The starting design was a 76-residue minibinder that lay with its third helix against the target, a bacterial plasmid maintenance system antidote protein of the XRE family. The structures and outcomes described here were computed, and experiments might show different effects on binding.

Target sequence: MTDKLPPIHPGEILREDFMLPLGLSSNALARAIGVTPARINEIVREKRGITAETALRLARFFGTEVDLWRNLQ

Starting binder sequence: SRFSAAELSARIKSIGERIIAEYRERGGFAGKTPAEIAAIFLDEIRKAGAEDISEDDFQIYFAAFYLQLAKQGLLQ

Here is the predicted structure of the unmutated complex.
């Protein structure tokens, strides 16, 4: 009855829709937005959510809306 | 490295702006894959004597350049 499509993790969006097509490694992205590579790796492995501050930095770098990264669904 | 970080950044930004201006006159990058566009960008970096950039720096500069192309409608 309440069966929904699985939620898309923001790490999947970051990895599949941005980093892979652009050829952008975790190390390069981390340096570009001023976070650690460990944080990027945890996000792309879906082990960590995206904080408001990180969402703003991603939105600024990629030219997206901040809400893209804050949508936990 | 032959350039300071600031000089390298300014040079690569200038390269990107020149490529954008040239390709805007040609109708953009229609029909080119990201890899083909990266090769154009890398070739211009090499011609400017800035080929000693790290792979991570290249990835950052290319991503910024590609996103600018998308913002300006030059990828279609």
């Amino acid at each position: 009855m309440t069966d929904k499509l699985p939620p898309i993790h923001p790490g999947e969006i970051l990895r599949e829709d941005f980093m892979l097509p652009l050829g952008l490694s975790s190390n390069a992205l981390a340096r570009a937005i001023g976070v650690t590579p460990a944080r990027i790796n945890e996000i792309v492995r879906e082990k960590r959510g995206i904080t408001a501050e990180t969402a703003l930095r991603l939105a600024r770098f990629f030219g997206t809306e901040v809400d893209l990264w804050r949508n936990l669904q | 490295s032959r350039f300071s970080a600031a000089e390298l950044s300014a040079r690569i930004k200038s390269i990107g702006e020149r490529i954008i201006a040239e390709y805007r006159e040609r109708g953009g990058f229609a029909g080119k894959t990201p890899a083909e566009i990266a090769a154009i960008f890398l070739d211009e970096i090499r011609k400017a004597g800035a080929e000693d950039i790290s792979e991570d720096d290249f990835q950052i500069y290319f991503a910024a350049f590609y996103l600018q192309l998308a913002k300006q409608g030059l990828l279609q």

At one end of the interface, the binder's Asp56 rested on the target's Ala28, and Asp57 formed a salt bridge with the target's Arg31. The binder's Gln59 hydrogen-bonded to target Ser25, while Ile60 covered target Ala28, Arg31 and Ala32. Farther along the helix, Ala63, Tyr66 and Leu67 met a hydrophobic patch formed by the target's Leu22, Leu24, Phe61 and Phe62. Each step mutated the parent sequence, meaning the best design so far, and was judged against it.

The first step put isoleucine in place of the binder's Tyr66, and predicted binding was reduced. The tyrosine had lain against the target's Leu22, whereas the variant could not be placed with confidence. Isoleucine is also hydrophobic, but probably lacked the reach and flat face of the ring.

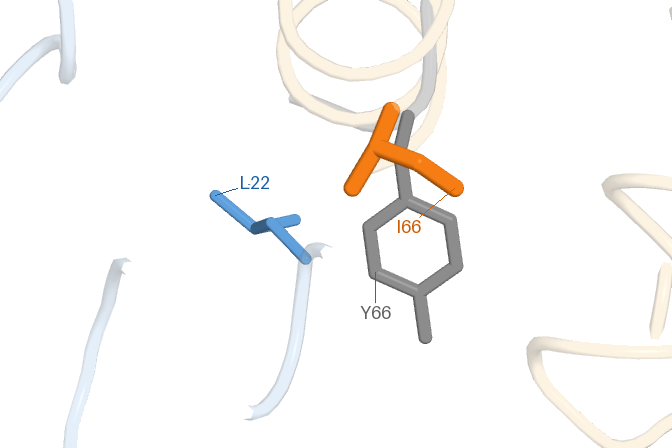
Isoleucine in place of Tyr66 near target Leu22, overlaid on the parent pose, with the old side chain gray, the new one orange and target residues blue. Here and below, any dashes link polar atoms that lie close in one sampled model; a bond that most other predictions lack is treated as absent in the text.

With tyrosine in place of the binder's Asp56, predicted binding was greatly reduced. The short aspartate had touched the target's Ala28, and no reliable pose emerged for its replacement. A broad, rigid ring may have been hard to accommodate there.

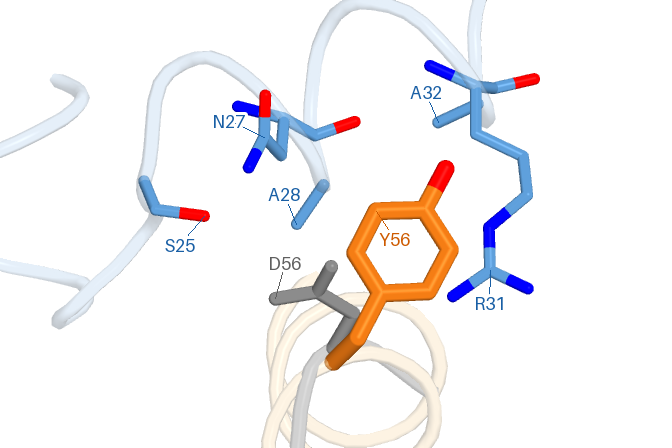
Tyrosine in place of Asp56, overlaid on the parent pose near target Asn27, Ala28 and Arg31.

Threonine in place of the binder's Ile60 left predicted binding sharply reduced. Isoleucine had spanned the target's Ala28, Arg31 and Ala32. Threonine keeps the branched shape but is smaller and bears a hydroxyl, so lost nonpolar surface could explain why the complex became uncertain.

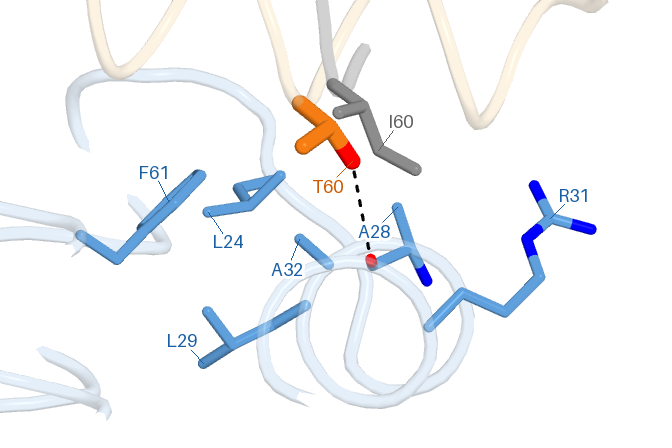
Threonine in place of Ile60, with target Ala28, Arg31, Ala32 and Phe61.

Next came arginine in place of the binder's Asp56, and predicted binding was much reduced. No dependable arrangement replaced the original contact with target Ala28. The mutation reversed a charge near the target's Arg31, making repulsion a plausible cause.

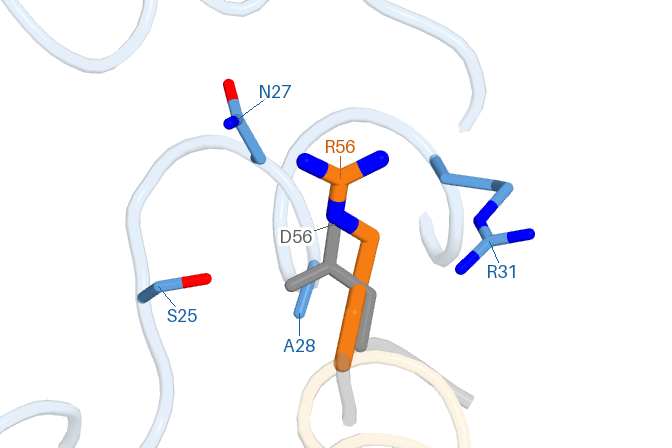
Arginine in place of Asp56, overlaid on the parent pose near target Asn27, Ala28 and Arg31.

Proline in place of the binder's Leu67 greatly reduced predicted binding. Leucine had contacted the target's Leu22 and Phe62; the variant had no settled pose. Proline cannot donate a backbone hydrogen bond, and it may have distorted the helix carrying the interface.

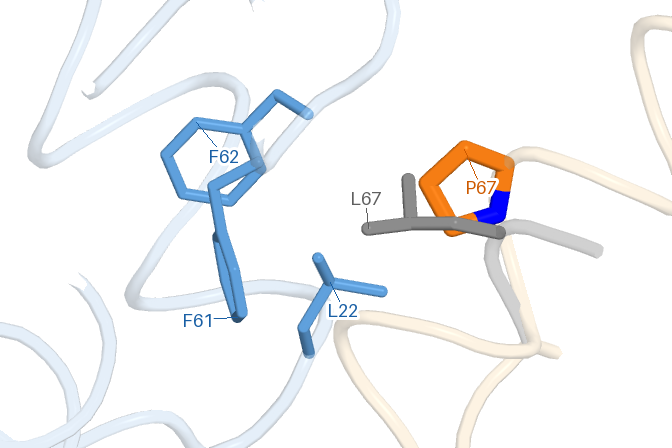
Proline in place of Leu67, with target Leu22, Phe61 and Phe62.

When aspartate was put in place of the binder's Phe62, predicted binding was strongly reduced. The ring had only grazed the target's Leu22, so that contact hardly explained the loss of a credible complex. A charge may have been unwelcome beside the leucine, or the ring may have supported the binder's own fold.

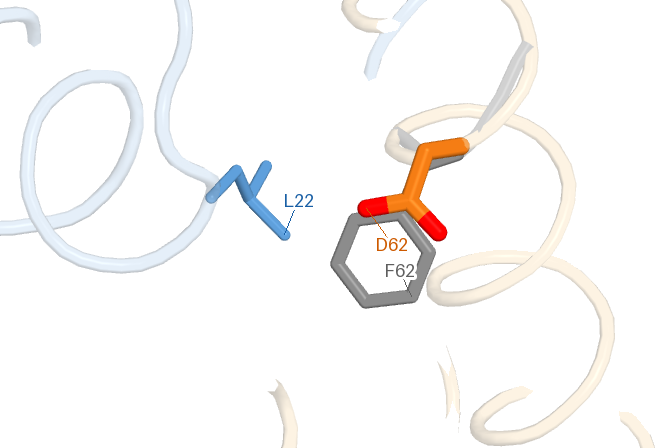
Aspartate in place of the binder's Phe62, with target Leu22.

One step combined phenylalanine in place of the binder's Asp56, asparagine in place of Gln59, tryptophan in place of Phe62 and alanine in place of Leu67. Predicted binding was greatly reduced, and the pose became uncertain. The mutations added bulk near target Ala28 and Leu22 while shortening the side chains that had reached target Ser25 and Phe62. Their separate effects could not be resolved.

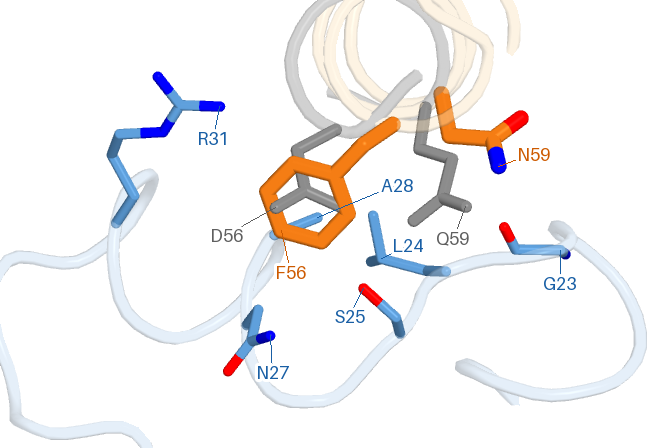
Phenylalanine in place of Asp56 and asparagine in place of Gln59, overlaid on the parent pose near target Ser25, Ala28 and Arg31.

Methionine in place of the binder's Gln59 left predicted binding much reduced. Glutamine had touched the target's Ala28 and hydrogen-bonded to Ser25, including its backbone. Methionine is similar in length but has no amide, and the absence of a reliable pose suggested that those bonds helped to position the helix.

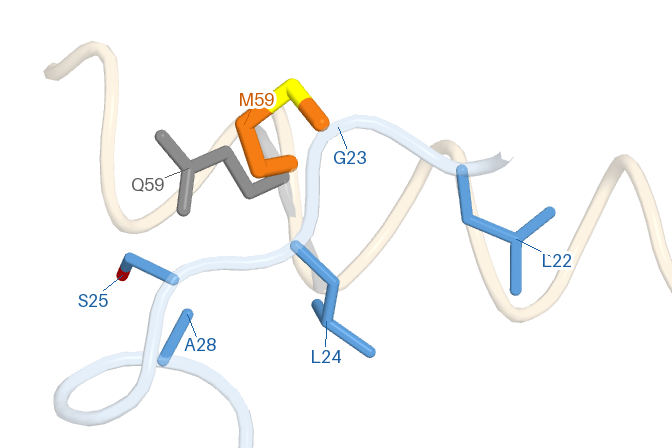
Methionine in place of Gln59, overlaid on the parent pose near target Leu24, Ser25 and Ala28.

With methionine in place of the binder's Asp56, predicted binding was improved. Where aspartate had rested on the target's Ala28 alone, methionine extended across Asn27, Ala28 and Arg31. Slender, flexible and nonpolar, it could apparently follow this surface without tyrosine's bulk or arginine's charge. This variant became the parent sequence.

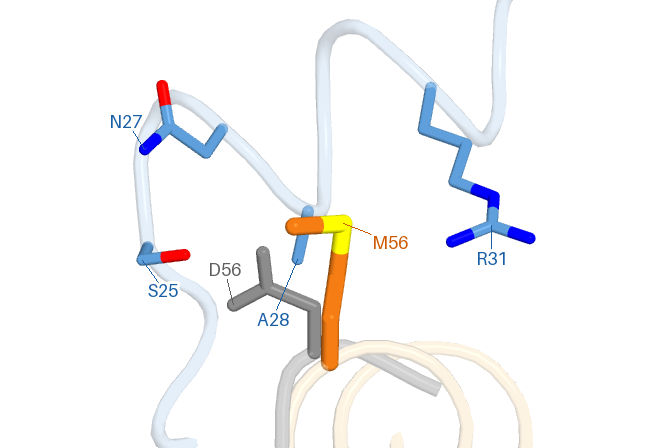
Methionine in place of Asp56, with target Asn27, Ala28 and Arg31.

Glutamine in place of the binder's new Met56 sharply reduced predicted binding. The packing against target Asn27, Ala28 and Arg31 gave way to an uncertain complex. Length alone evidently did not suffice, perhaps because the amide had to shed water without gaining a good partner.

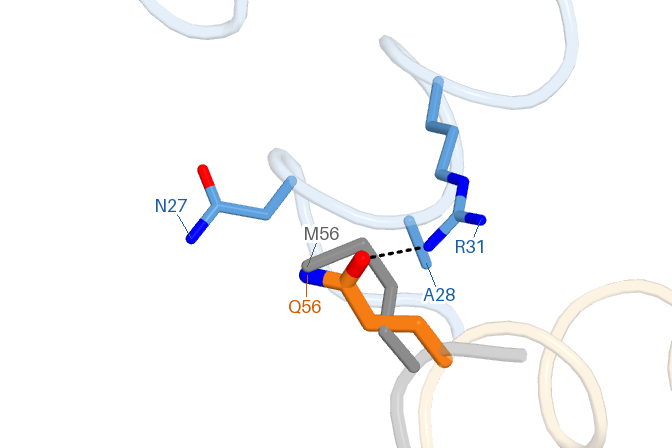
Glutamine in place of Met56, with target Asn27, Ala28 and Arg31.

The following step put leucine in place of the binder's Asp57, and predicted binding was greatly reduced. Leucine could not form the salt bridge to the target's Arg31, and no convincing pose was found. This position seemed to need charge pairing, unlike its neighbor.

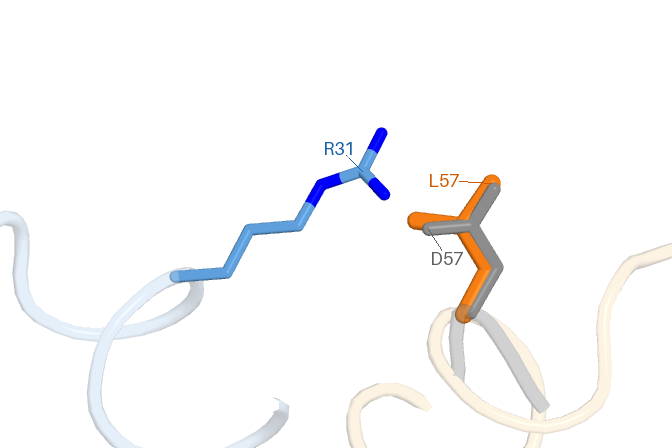
Leucine in place of Asp57, overlaid on the parent pose near target Arg31.

Asparagine in place of the binder's Gln59, isoleucine in place of Phe62, glycine in place of Ala63 and alanine in place of Tyr66 together left predicted binding strongly reduced. The original residues had bonded to target Ser25 or touched target Leu22, Leu24 and Phe61. All four replacements were smaller, and glycine also tends to loosen helices. The pose became unreliable, but no single mutation could be blamed.

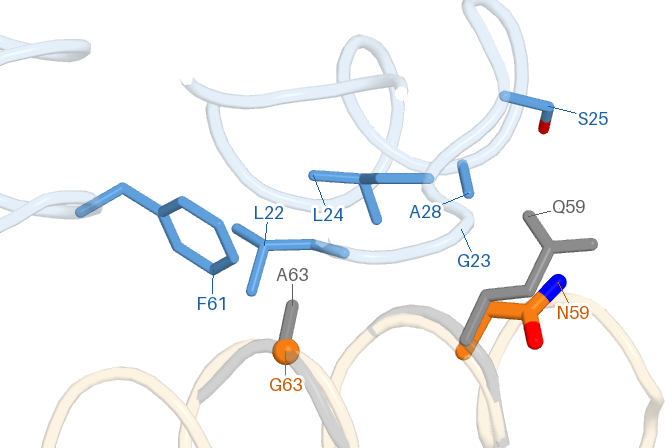
Asparagine in place of Gln59 and glycine in place of Ala63, overlaid on the parent pose near target Leu22, Leu24, Ser25 and Phe61.

With glutamate in place of the binder's Ile60, predicted binding was much reduced. Although the target's Arg31 offered an opposite charge, no trustworthy complex formed. Like the threonine result, this suggested that target Ala28, Ala32 and the arginine's hydrocarbon stem favored a nonpolar cover.

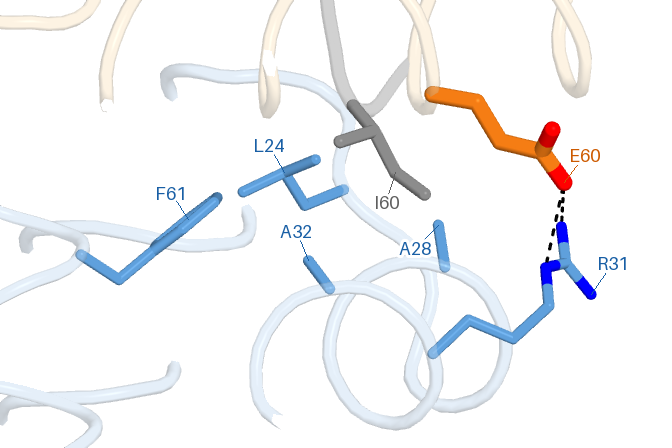
Glutamate in place of Ile60, with target Ala28, Arg31, Ala32 and Phe61.

Valine in place of the binder's Leu67 improved predicted binding. In the parent, leucine had contacted the target's Leu22, Phe61 and Phe62; valine kept only Phe62. Elsewhere, the binder's Ala63 lost touch with target Leu22, its Phe62 settled against that leucine, and Pro34 in its second helix reached target Pro21. The smaller side chain may have let the binder reseat while, unlike proline, preserving the backbone hydrogen bond. The valine was carried forward.

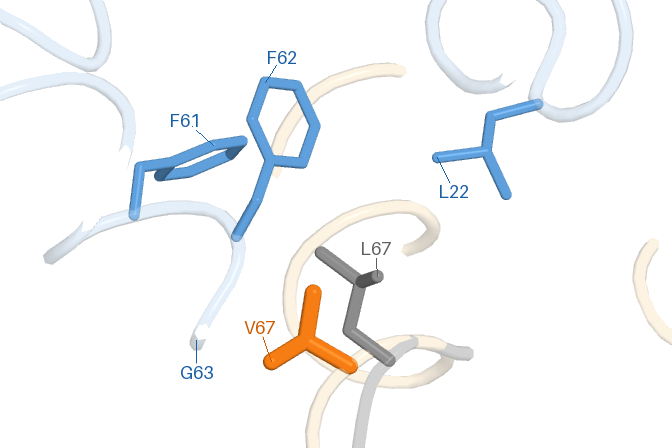
Valine in place of Leu67, with target Leu22, Phe61, Phe62 and Gly63.

Aspartate in place of the binder's Met56 restored the original residue, and predicted binding was reduced. Aspartate only brushed the target's Ser25, Asn27, Ala28 and Arg31, and a new contact between binder Gln59 and target Leu24 did not compensate. Methionine's closer packing again appeared preferable, so it stayed.

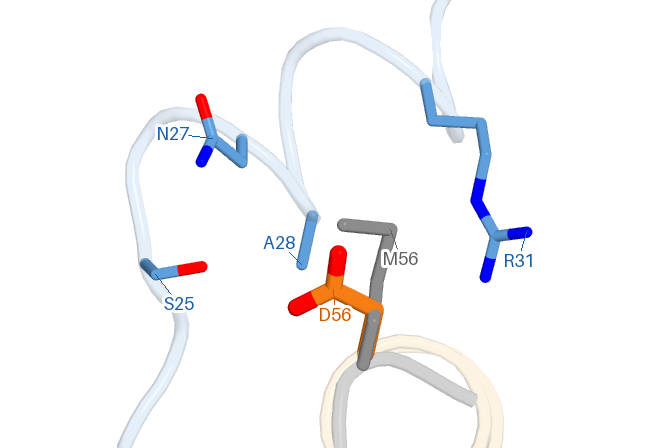
Aspartate in place of Met56, with target Ser25, Asn27, Ala28 and Arg31.

Another step introduced serine in place of the binder's Gly16, leucine in place of Ala50, aspartate in place of Ser54 and serine in place of Ala64. Predicted binding was improved. Position 16, in the first helix, and position 50, in a loop, made no lasting target contact before or after, and position 64 still only grazed target Phe61. Asp54, also in a loop, gained a salt bridge to the target's Arg31. That bridge was a plausible contributor, but was never tested alone. All four mutations entered the parent sequence.

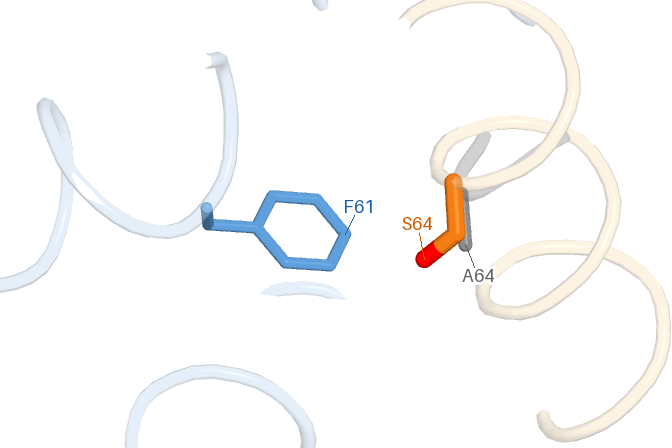
Serine in place of Ala64, with target Phe61.

With glutamine in place of the binder's Ser64, predicted binding was essentially unchanged. The longer side chain rested against the target's Phe61, which serine had merely skimmed. The added contact brought no clear benefit, and serine was retained.

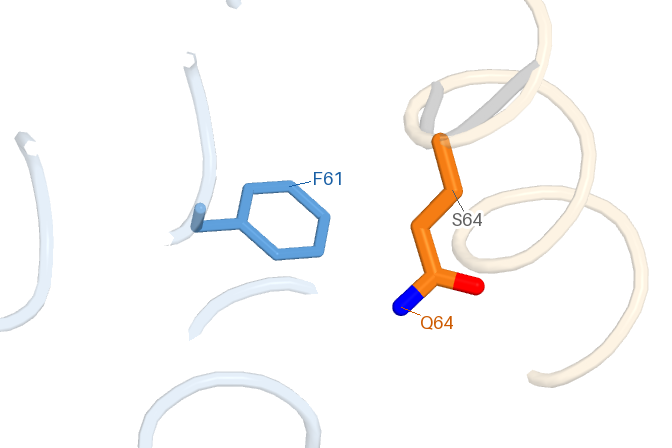
Glutamine in place of Ser64, with target Phe61.

The best design overall carried Ser16, Leu50, Asp54, Met56, Ser64 and Val67. Its predicted binding was greatly improved over the start, and its interface was modelled with confidence.

Final binder sequence: SRFSAAELSARIKSISERIIAEYRERGGFAGKTPAEIAAIFLDEIRKAGLEDIDEMDFQIYFASFYVQLAKQGLLQ

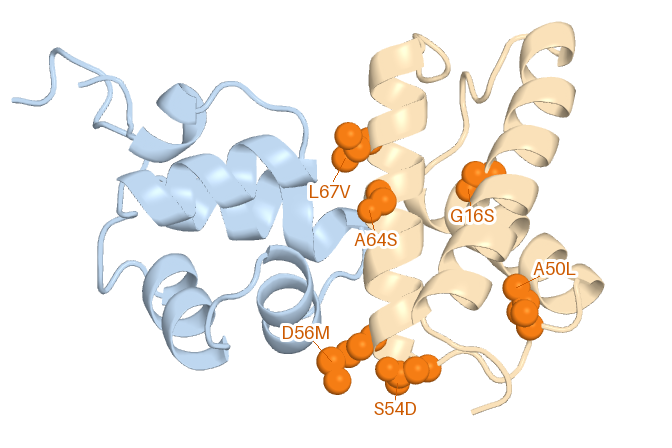
The final complex, with the target pale blue, the binder pale orange and side chains that differ from the start as orange spheres.

For this target, the predictions favored an intact helix with nonpolar packing and well-placed polar anchors. Around the target's Asn27, Ala28, Arg31 and Ala32, they favored flexible methionine at binder position 56 and hydrophobic isoleucine at 60. Target Arg31 was best met by aspartate at 57, with a possible contribution from another at 54, and target Ser25 by the glutamine amide at 59. On the target's hydrophobic patch, the preferred design set aromatic rings at 62 and 66 against Leu22, alanine at 63 against Leu24 and Phe61, and compact valine at 67 against Phe62. Position 64 accepted either serine or glutamine. The predictions argued against tyrosine, arginine or glutamine at 56, polar residues at 60, nonpolar replacements at 57 or 59, loss of the ring at 62 or 66, and proline at 67.